# Side-chain swaps in a minibinder against a GIN domain protein

Let us begin with the surface our binder covers. It is a patch made largely of loops, where aromatic side chains lie among asparagines, a serine and charged groups, offering both faces to pack against and partners for hydrogen bonds. It belongs to a putative auto-transporter adhesin head GIN domain-containing protein from a Cyclobacteriaceae bacterium. Every structure and binding outcome here is a computed estimate, and none has been measured.

Here is the target, possibly one domain of the full protein: MRYYKVCLFFGLVFLVSCNKEGAGCFDKAGNVKTVAVEVPTFTQIDVNSNVDVQLLVDGSDKVEIITGENLISGISLNVEDGVLRIDNLNTCFWSIGYTRPLVKIRNANLLKVLQHGYGNIFSTDTLNINSLSLQVEDASGGIDLLINANTIRLVSNALGAITLKGRCANLFASHAWGDGILYAKDLIVGDCSMTQSGSNRMELNVLNELQGSINNFGDVYLFGQKPATISVDLTSQGKIIEQY

And here is the starting binder, 94 residues long: GMDELFMKFLERAKEDSEYLREVLKKVPDQLLDEMAGQAVREMLLKKNEEKLKKFKELLAKIAKKNPDDEEIQRFVFRKSRVFKREVKQYEKRQ

Co-folded model of the target and the binder:
Amino acid sequence: MRYYKVCLFFGLVFLVSCNKEGAGCFDKAGNVKTVAVEVPTFTQIDVNSNVDVQLLVDGSDKVEIITGENLISGISLNVEDGVLRIDNLNTCFWSIGYTRPLVKIRNANLLKVLQHGYGNIFSTDTLNINSLSLQVEDASGGIDLLINANTIRLVSNALGAITLKGRCANLFASHAWGDGILYAKDLIVGDCSMTQSGSNRMELNVLNELQGSINNFGDVYLFGQKPATISVDLTSQGKIIEQY
Amino acid sequence: GMDELFMKFLERAKEDSEYLREVLKKVPDQLLDEMAGQAVREMLLKKNEEKLKKFKELLAKIAKKNPDDEEIQRFVFRKSRVFKREVKQYEKRQ
């Protein structure tokens, strides 16, 4: 009788309990501060654990931590061999509504973004960049970019979604085993080479050539207009589904 | 901690598939993965091998009980990947 009232409250607010056990560390986070951090030169980022990252490629290079003042010391930023490794070493990740620490990165020479964590890597302005490599490995967090590029290479072997909007001349997209979705119906692509070995869908918008293979039960959805040529090997249950 | 909260969630989900379906409709997958990851990290830090085994057992039972439910199978797949990742990361930090 009273159990479904508890279930409704739980489903609306919390998973298991209505108390604040999951919220304790957030209450101790302190006031939000922005701290600029000087780091050696890098061209790649490796994003780990529970942290959000905002990317910009214009202006002067800068790295900033934006989080509660008591959490700043737990944000690890280290550069080795041109790779900025980002980690959130704070031990409190708790309530629905908890805000992940944010690292804001302005870097005009960015070449590769690696997502290994639970947070979101995103842009709010269009990234105008010649070439960018995106990799999502063993991660639940995603990548969400507004981007104009000549070449985008992406590899996903994970759970997090990749959302790309804008345009690129050449897209190389590989989904290995995993359940992540590629949302690229609003990315206008000239030529696309793809390997779809995932269990979930790829959404693409390809003007000229689409080539590659589908090797699992994840489908490839085509938006916009029919590509001028399509050369895709179907080796399993996944299909090309036209949405134009 | 989150280890206790998420384990209670899994025990309820094993017993009540409709409850699990309602949670999956309302809670984003990324948030559930984040909560599961935190729970596994806490079990690893506490060296609670019994909870680690129970976590996997509950996922297996949920999958077996719901063989044709695509969303529940996806949930189990995702939490299994989260579990493996957290164990791998823990071992690297040893």
């Amino acid at each position: 009788m009273r159990y479904y009232k508890v279930c409704l409250f739980f489903g609306l607010v919390f998973l298991v309990s209505c108390n604040k056990e999951g919220a304790g560390c957030f209450d101790k986070a302190g006031n939000v501060k922005t701290v600029a951090v000087e780091v050696p030169t890098f061209t790649q980022i490796d994003v780990n654990s529970n942290v959000d990252v905002q990317l910009l490629v214009d202006g002067s290079d800068k790295v900033e931590i934006i989080t509660g003042e008591n959490l700043i010391s737990g944000i690890s930023l280290n550069v080795e061999d041109g790779v900025l490794r980002i980690d959130n070493l704070n031990t409190c990740f708790w309530s629905i509504g908890y805000t992940r620490p944010l690292v804001k990165i302005r870097n005009a020479n960015l070449l590769k973004v690696l997502q290994h964590g639970y947070g979101n890597i995103f842009s709010t302005d269009t990234l105008n960049i010649n070439s960018l490599s995106l990799q999502v490995e063993d991660a639940s967090g995603g990548i969400d970019l507004l981007i104009n590029a000549n070449t985008i290479r992406l590899v996903s072997n994970a759970l997090g979604a990749i959302t790309l909007k804008g345009r690129c001349a050449n897209l190389f997209a590989s989904h290995a085993w995993g359940d992540g979705i590629l949302y690229a119906k609003d990315l206008i692509v000239g030529d696309c080479s793809m390997t779809q070995s995932g269990s979930n869908r790829m959404e693409l918008n390809v003007l000229n050539e689409l080539q590659g293979s589908i090797n699992n039960f994840g489908d490839v959805y085509l938006f916009g207009q029919k590509p001028a040529t399509i050369s895709v090997d179907l080796t399993s249950q996944g299909k090309i589904i036209e949405q134009y | 901690g989150m280890d206790e909260l998420f384990m209670k969630f899994l025990e309820r989900a094993k017993e009540d598939s409709e409850y699990l379906r309602e949670v999956l409709k309302k809670v984003p997958d990324q948030l559930l993965d984040e909560m599961a990851g935190q729970a596994v990290r806490e079990m690893l830090l506490k060296k609670n091998e019994e909870k680690l085994k129970k976590f996997k057992e509950l996922l297996a039972k949920i999958a077996k009980k719901n063989p044709d439910d695509e969303e529940i199978q996806r949930f189990v797949f995702r939490k299994s990947r989260v579990f493996k990742r957290e164990v791998k990361q823990y071992e690297k930090r040893q």

At the outset, the binder leans mainly on its third and fifth helices. The third reaches target Asn50, Trp94, Arg100 and Ser140, the fifth reaches target Asp138, Leu159 and Asp179, and they meet at target Tyr118. Every swap is in the binder, and each variant is built on and compared with the best design so far, which we call the template.

## Asp33Glu

The Asp33Glu variant is predicted to bind far less tightly than the template. Binder Asp33, in helix 3, hydrogen-bonds to target Ser140 and packs against it. Glutamate keeps the charge and adds just one methylene, yet the complex can no longer be modelled reliably. The contacts do not explain so large a drop, and we keep the starting design.

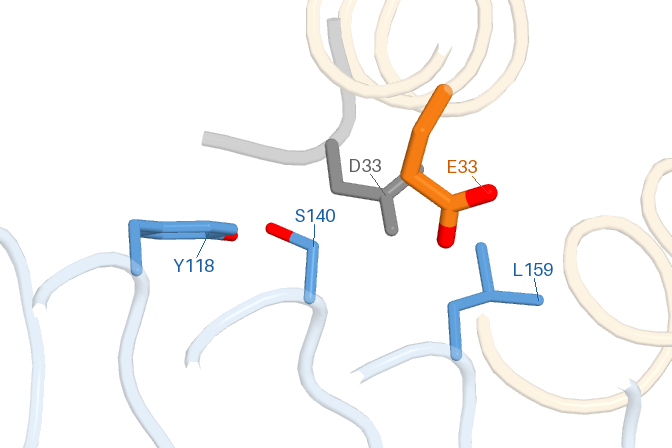
Asp33Glu near target Tyr118, Ser140 and Leu159, with the old side chain gray, the new one orange and target residues blue. In every panel, a dashed line is a polar contact in that particular model; the text goes by what most predictions agree on, which may be fewer bonds.

## Lys26Glu/Gln38Arg

The predicted effect of Lys26Glu/Gln38Arg on binding is strongly negative. Binder Lys26, in helix 2, only grazes target Leu12, while Gln38, in helix 3, rests against target Phe93 and Trp94. The variant has no dependable placement. A charge may suit that aromatic patch less well than a neutral amide, but the charge reversal at 26 could also be responsible.

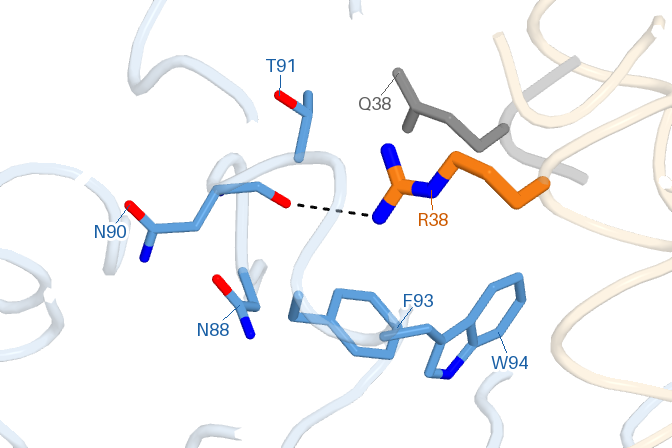
Gln38Arg with target Thr91, Phe93 and Trp94.

## Arg78Tyr

Under Arg78Tyr, the computed affinity falls sharply. Binder Arg78, in helix 5, lays its side chain against target Leu159 and forms a salt bridge with target Asp179. Tyrosine can pack but cannot supply the positive charge, which plausibly explains why no convincing complex emerges. Arginine stays.

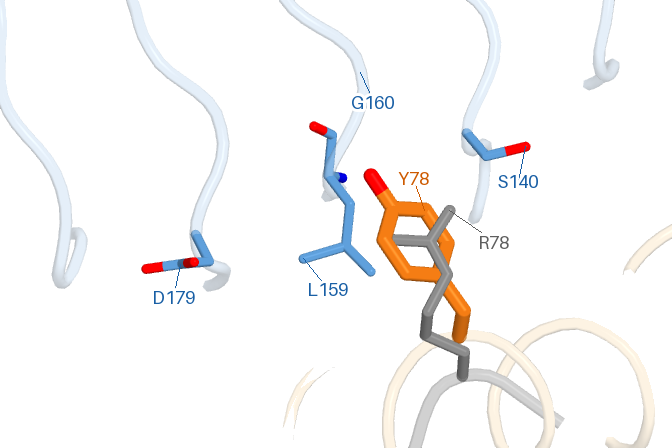
Arg78Tyr beside target Leu159 and Asp179.

## Tyr19Leu/Gln38Glu

According to the model, Tyr19Leu/Gln38Glu probably lowers affinity a great deal. Binder Tyr19, in helix 2, has no lasting contact with the target, whereas Gln38 is our link to target Phe93 and Trp94. The variant's position on the target is uncertain. Charges of either sign at 38 now accompany large drops, hinting at a preference for neutrality, although neither is tested alone.

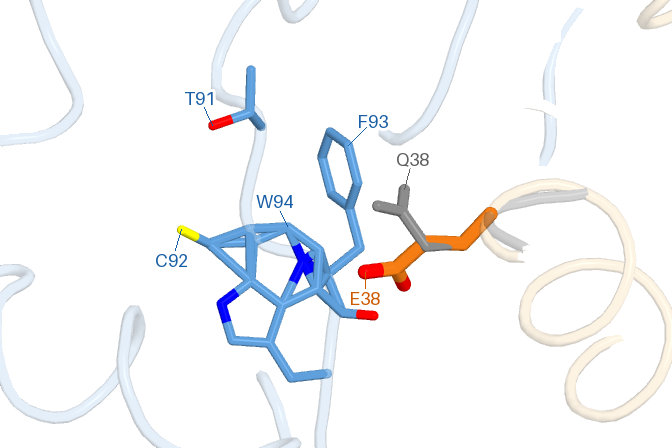
Gln38Glu near target Phe93 and Trp94, with the variant laid onto the earlier design's pose.

## Val27Tyr/Arg81Glu

The binder with Val27Tyr/Arg81Glu is predicted to outbind the template by a wide margin. Binder Val27, in a loop, makes no persistent contact, but tyrosine there packs on target Phe9 and hydrogen-bonds to its backbone. In helix 5, Arg81 gives up a salt bridge to target Asp138, packing on Leu159 and hydrogen bonds to the backbone of Asn157 and Trp177. Its replacement, Glu81, simply packs on target Trp177.

Elsewhere, binder Phe77 also reaches that tryptophan, and Gln30 gains contacts with target Gly119 and Gly141. The new aromatic anchor may help, as may a better seating of helix 5, but we cannot divide the credit. This variant becomes the template.

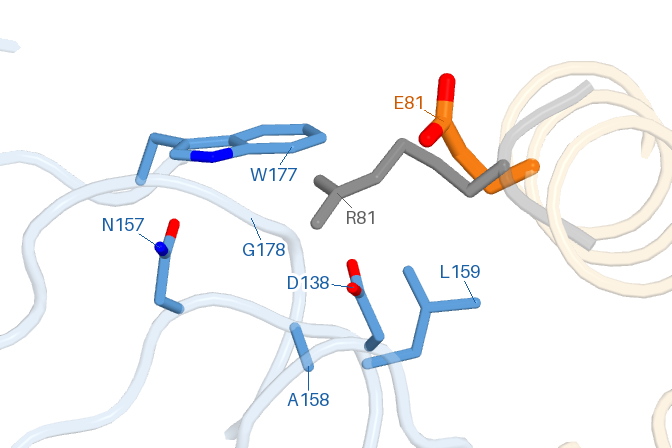
Arg81Glu among target Asp138, Asn157, Leu159 and Trp177.

## Gln30Trp

The Gln30Trp variant is expected to bind much more weakly than the new template. Binder Gln30, in helix 3, hydrogen-bonds to target Asn120 and to the backbone of Tyr118 and Gly119, and packs on Gly141. With tryptophan, the model finds no trustworthy arrangement. A rigid indole probably cannot reproduce the way a slender amide fits against this stretch of backbone.

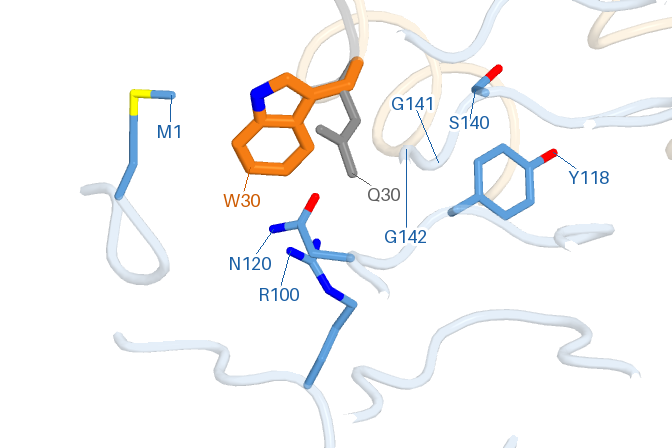
Gln30Trp near target Tyr118, Asn120 and Gly141, overlaid on the earlier design's pose.

## Leu5Tyr/Glu42Leu

The modelled effect of Leu5Tyr/Glu42Leu is a heavy loss of binding. Binder Leu5, in helix 1, packs against target Phe10 and Glu21, while Glu42, in helix 3, has no regular partner on the target. The variant cannot be placed with confidence. Tyrosine may be too large or too polar for the leucine's niche, though the swap at 42 could contribute.

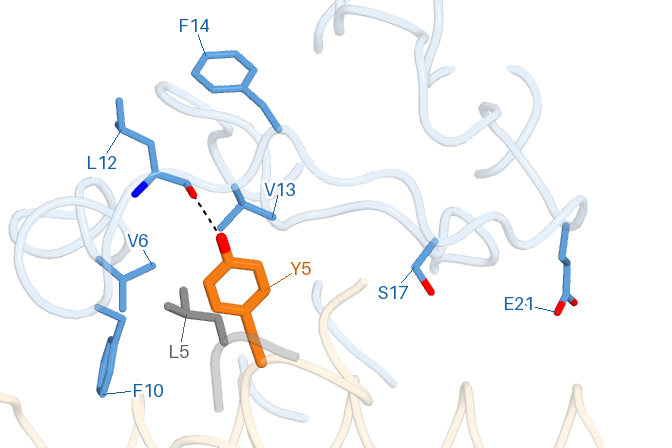
Leu5Tyr with target Phe10, Val13, Phe14 and Glu21.

## Glu34Leu/Lys88His

With Glu34Leu/Lys88His, predicted affinity moves steeply downward. Binder Glu34, in helix 3, forms a salt bridge with target Arg100, hydrogen-bonds to Asn50 and packs on Tyr118. Binder Lys88, in helix 5, just brushes target Asp138. No clear binding mode survives. Leucine can make neither of the glutamate's polar interactions, so it is the likelier cause, but histidine also removes most of the positive charge at 88.

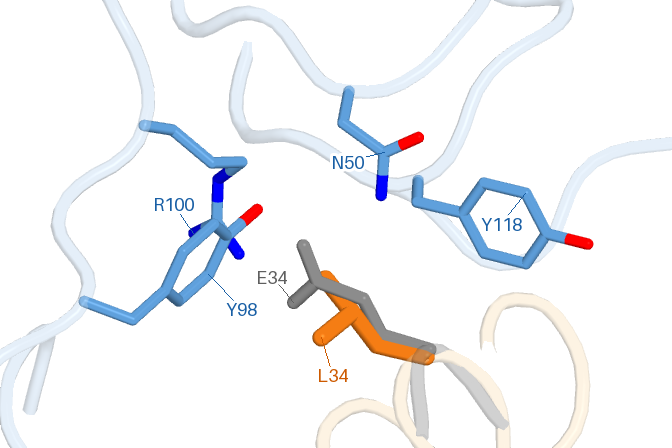
Glu34Leu near target Asn50, Arg100 and Tyr118, superposed on the earlier design's pose.

## Gln30Arg/Glu34Asp

The model suggests that Gln30Arg/Glu34Asp greatly reduces affinity. These binder positions sit a turn apart, and the resulting complex is too uncertain to read. Arginine lacks the side-chain oxygen with which Gln30 can accept hydrogen bonds along the target's Tyr118 to Asn120 segment. Aspartate keeps the charge of Glu34 but may fall short of target Arg100 and Asn50. Either could account for the drop.

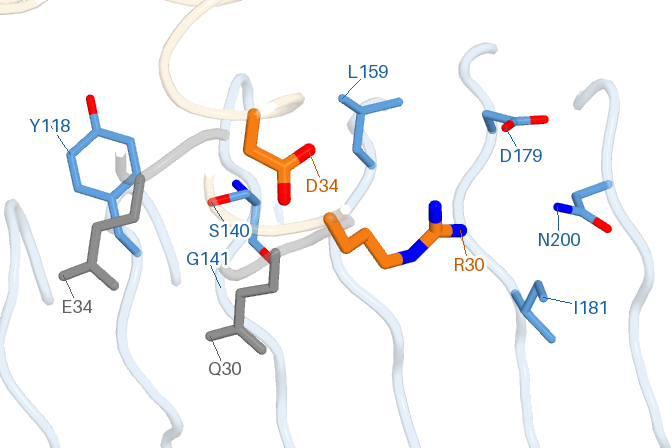
Gln30Arg/Glu34Asp with target Tyr118, Ser140, Gly141 and Leu159.

## Arg12Leu/Leu31Tyr

The binder with Arg12Leu/Leu31Tyr is predicted to fall far behind the template. Neither Arg12, in helix 1, nor Leu31, in helix 3, touches the target consistently, yet the variant finds no settled position. The contacts offer no explanation, and an effect on the binder's own fold is only a guess.

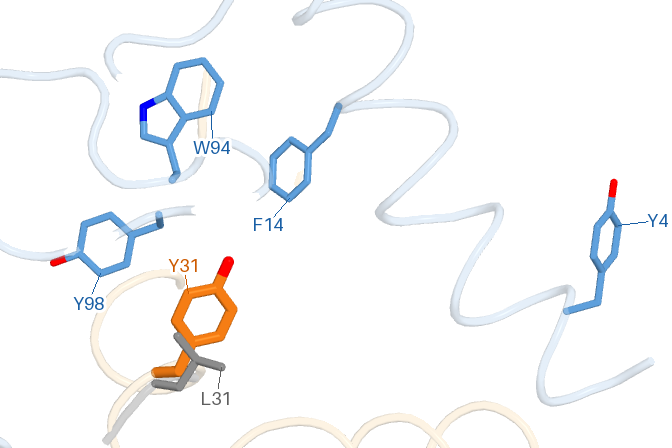
Leu31Tyr near target Tyr4, Phe14, Trp94 and Tyr98.

## Gly1Leu/Asp3Arg

The Gly1Leu/Asp3Arg variant is computed to bind less tightly than the template. At the binder's tip, Gly1 skims target Glu21, and leucine merely skims Glu21 and Ala23. Position 3, in helix 1, makes no sustained contact as either residue. The binder shifts on the target, and its Tyr27 picks up target Phe10. Perhaps the shift costs more than that packing returns. We keep the template.

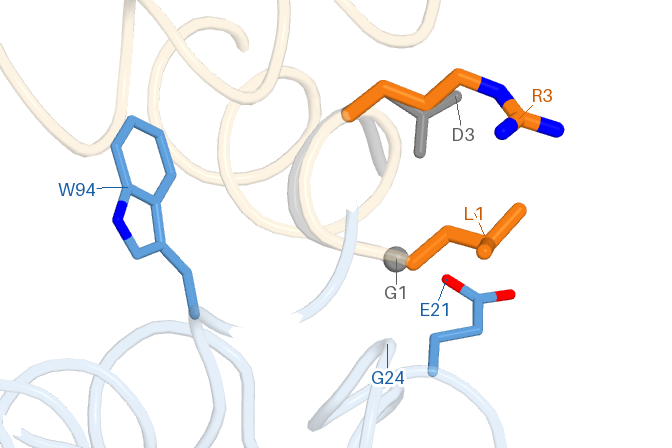
Gly1Leu/Asp3Arg with target Glu21, Gly24 and Trp94.

## Tyr27His/Gln30Asn

The effect of Tyr27His/Gln30Asn on predicted binding is severely negative. Binder Tyr27 holds target Phe9 by packing and a backbone hydrogen bond, and histidine offers a smaller, more polar ring. Asparagine retains the amide of Gln30 but has less reach toward target Tyr118, Gly119 and Asn120. The model cannot dock this variant convincingly. Length may matter at either position, even when the chemistry is similar.

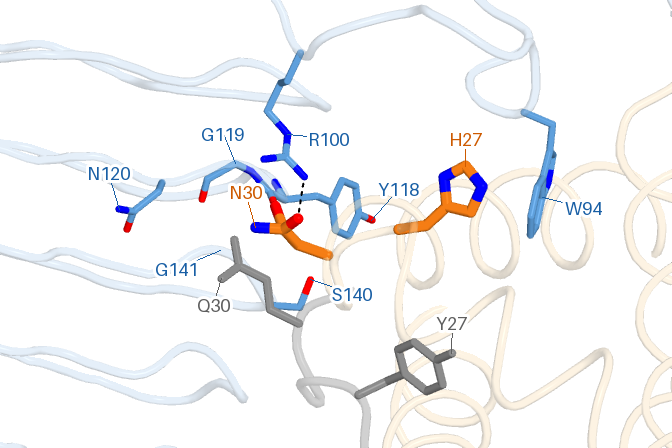
Tyr27His/Gln30Asn with target Tyr118, Gly119, Asn120 and Gly141.

## Pro28Arg/Glu86Arg

Under Pro28Arg/Glu86Arg, the expected affinity drops a long way. Binder Pro28 has no stable target contact, though it may stiffen the loop carrying Tyr27. Binder Glu86, in helix 5, hydrogen-bonds to target Tyr118, and arginine would replace an acceptor with a positively charged donor. With no reliable structure for the variant, both explanations remain open.

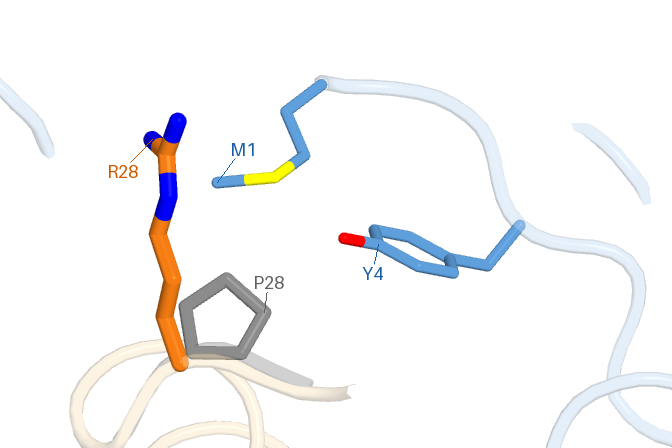
Pro28Arg near target Met1 and Tyr4, with the variant placed on the earlier design's pose.

## Tyr19Phe/Gln30Leu

By the model's estimate, Tyr19Phe/Gln30Leu probably weakens binding severely. Binder Tyr19 loses only a hydroxyl and has no steady hold on the target to give up. Leucine at 30, however, cannot hydrogen-bond to target Asn120 or the neighbouring backbone. The complex is again poorly defined, and suspicion falls on position 30, as it fits the other replacements there.

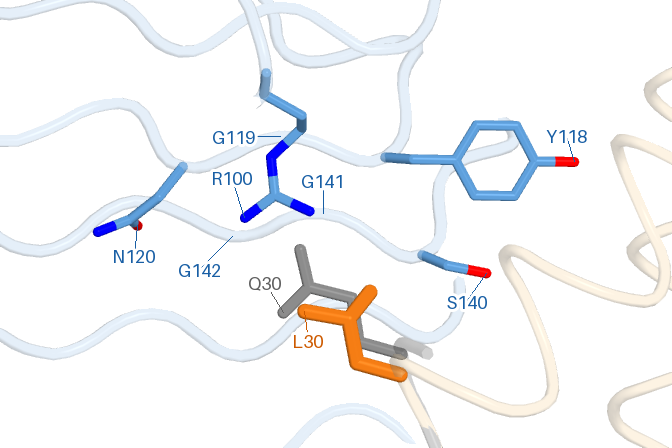
Gln30Leu beside target Tyr118, Gly119, Asn120 and Gly141.

## Leu5Asp/Glu86Leu

The binder with Leu5Asp/Glu86Leu is expected to underperform the template by a large margin. Aspartate puts a negative charge where binder Leu5 packs on target Phe10 and the acidic Glu21. Leucine at 86 removes the carboxylate that hydrogen-bonds to target Tyr118. No credible pose results, and either mismatch might be enough.

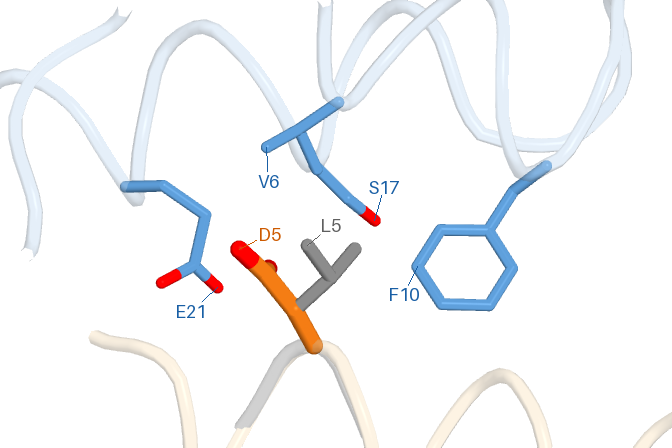
Leu5Asp near target Phe10 and Glu21, shown on the earlier design's pose.

## Tyr19Phe/Lys88Arg

The Tyr19Phe/Lys88Arg variant is predicted to bind more tightly than the template. Where binder Tyr19 has no firm contact, Phe19 packs on target Phe10, and binder Leu5 gains target Val13. Where Lys88 only brushes target Asp138, Arg88 forms a salt bridge, perhaps because its broad guanidinium meets the carboxylate more easily. We carry both swaps forward. The result also supports our suspicion of Gln30Leu in the earlier pairing with Phe19.

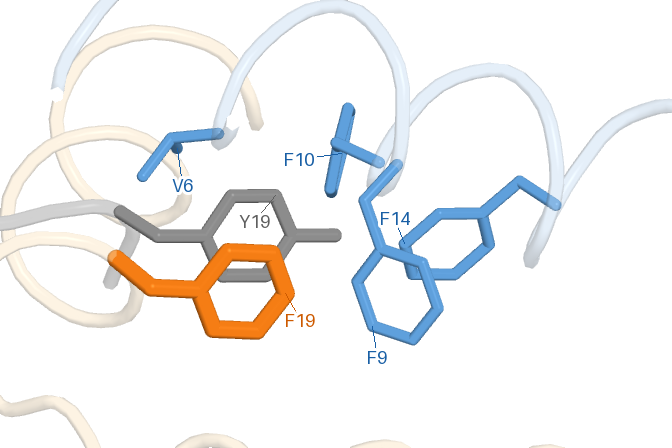
Tyr19Phe with target Val6, Phe9, Phe10 and Phe14.

## Phe19Tyr/Lys61Glu

The computed effect of Phe19Tyr/Lys61Glu on binding is roughly neutral. Restoring tyrosine loses the packing on target Phe10. Binder Leu5 also lets go of target Val13, and Gln38 loses a hydrogen bond to the backbone of target Thr91. Position 61, in helix 4, stays clear of the target as either residue. Unless Glu61 compensates, this suggests that Arg88 supplies more of the preceding gain than Phe19. The template keeps Phe19 and Lys61.

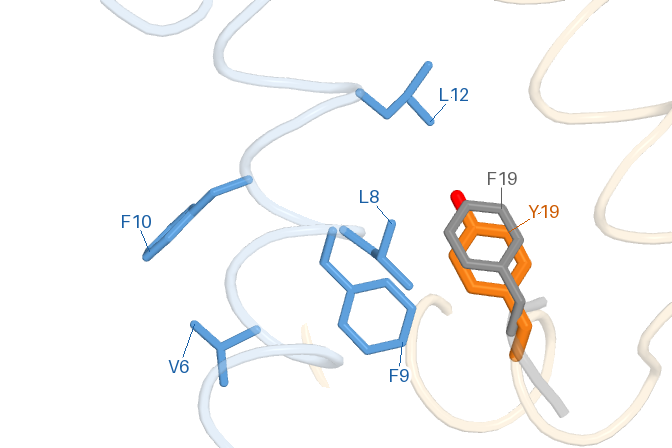
Phe19Tyr with target Val6, Phe9, Phe10 and Leu12.

## Asp33Glu

Under Asp33Glu, the predicted affinity of the current template moves upward. Binder Glu33 hydrogen-bonds to target Ser140 and packs on it, just as aspartate does. The differences lie elsewhere. Binder Met35 gains target Phe10, and Arg78 adds a hydrogen bond to the backbone of target Asp179, while Leu5 loses target Phe14 and Phe77 loses target Leu159.

Recall that this very swap is strongly unfavorable in the starting design. Perhaps the intervening changes let the binder accommodate the longer side chain, though the local contacts do not tell us how. We keep Glu33.

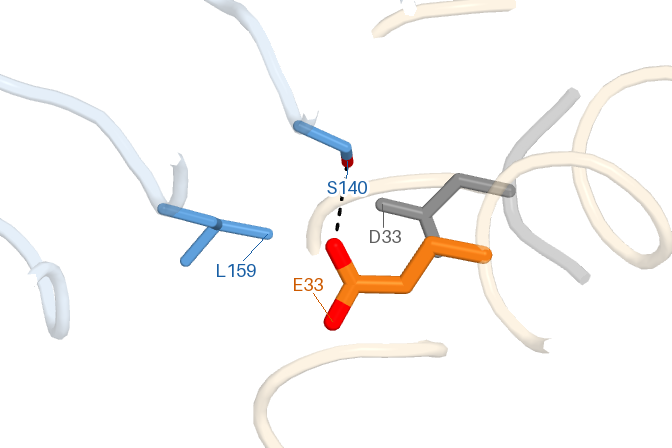
Asp33Glu beside target Ser140 and Leu159.

## What the target asks of a binder

The best design overall carries Tyr19Phe/Val27Tyr/Asp33Glu/Arg81Glu/Lys88Arg and is predicted to bind far more tightly than the start, with a confidently modelled interface.

Its sequence is: GMDELFMKFLERAKEDSEFLREVLKKYPDQLLEEMAGQAVREMLLKKNEEKLKKFKELLAKIAKKNPDDEEIQRFVFRKSEVFKREVRQYEKRQ

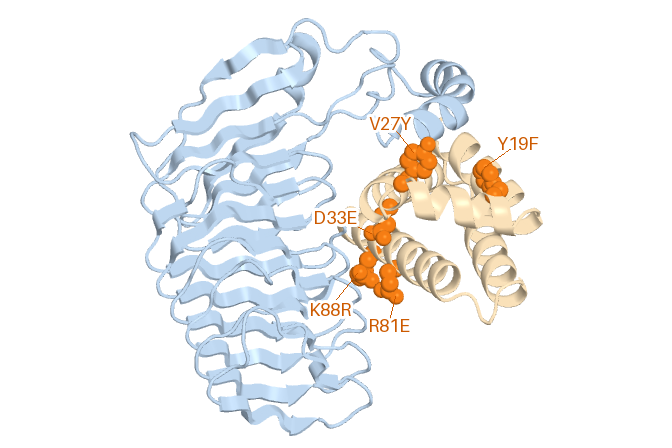
The whole final complex, with the target pale blue, the binder pale orange and side chains that differ from the start as orange spheres.

The predictions favor a precisely fitted polar core. In binder helix 3, that means glutamine at 30 for target Asn120 and the adjacent backbone, and glutamate at 34 for target Arg100 and Asn50. Position 33 offers a carboxylate to target Ser140, with the preferred length depending on the rest of the design. In helix 5, arginines at 74 and 78 meet target Asp179, and arginine at 88 meets Asp138. Binder Arg85 and Glu86 hydrogen-bond to target Tyr118.

Around that core, the favored design packs against aromatic surfaces. Binder Phe77 and Glu81 lie on target Trp177, and Met2 and Gln38 on target Trp94. Binder Leu5, Phe9, Phe19 and Met35 cover the target's Phe9 and Phe10. Binder Tyr27 sits against target Lys5 in the final model, so its exact partner is less certain.

The clearest things to avoid, by these predictions, are bulk at 30 and an aromatic in place of Arg78. Paired swaps also caution against other replacements of Gln30, removing or shortening the acid at 34, losing the acid at 86, charging 38 and making 5 polar. Above all, the predictions favor judging each swap in its own template, since the same added methylene can hurt one design and help another.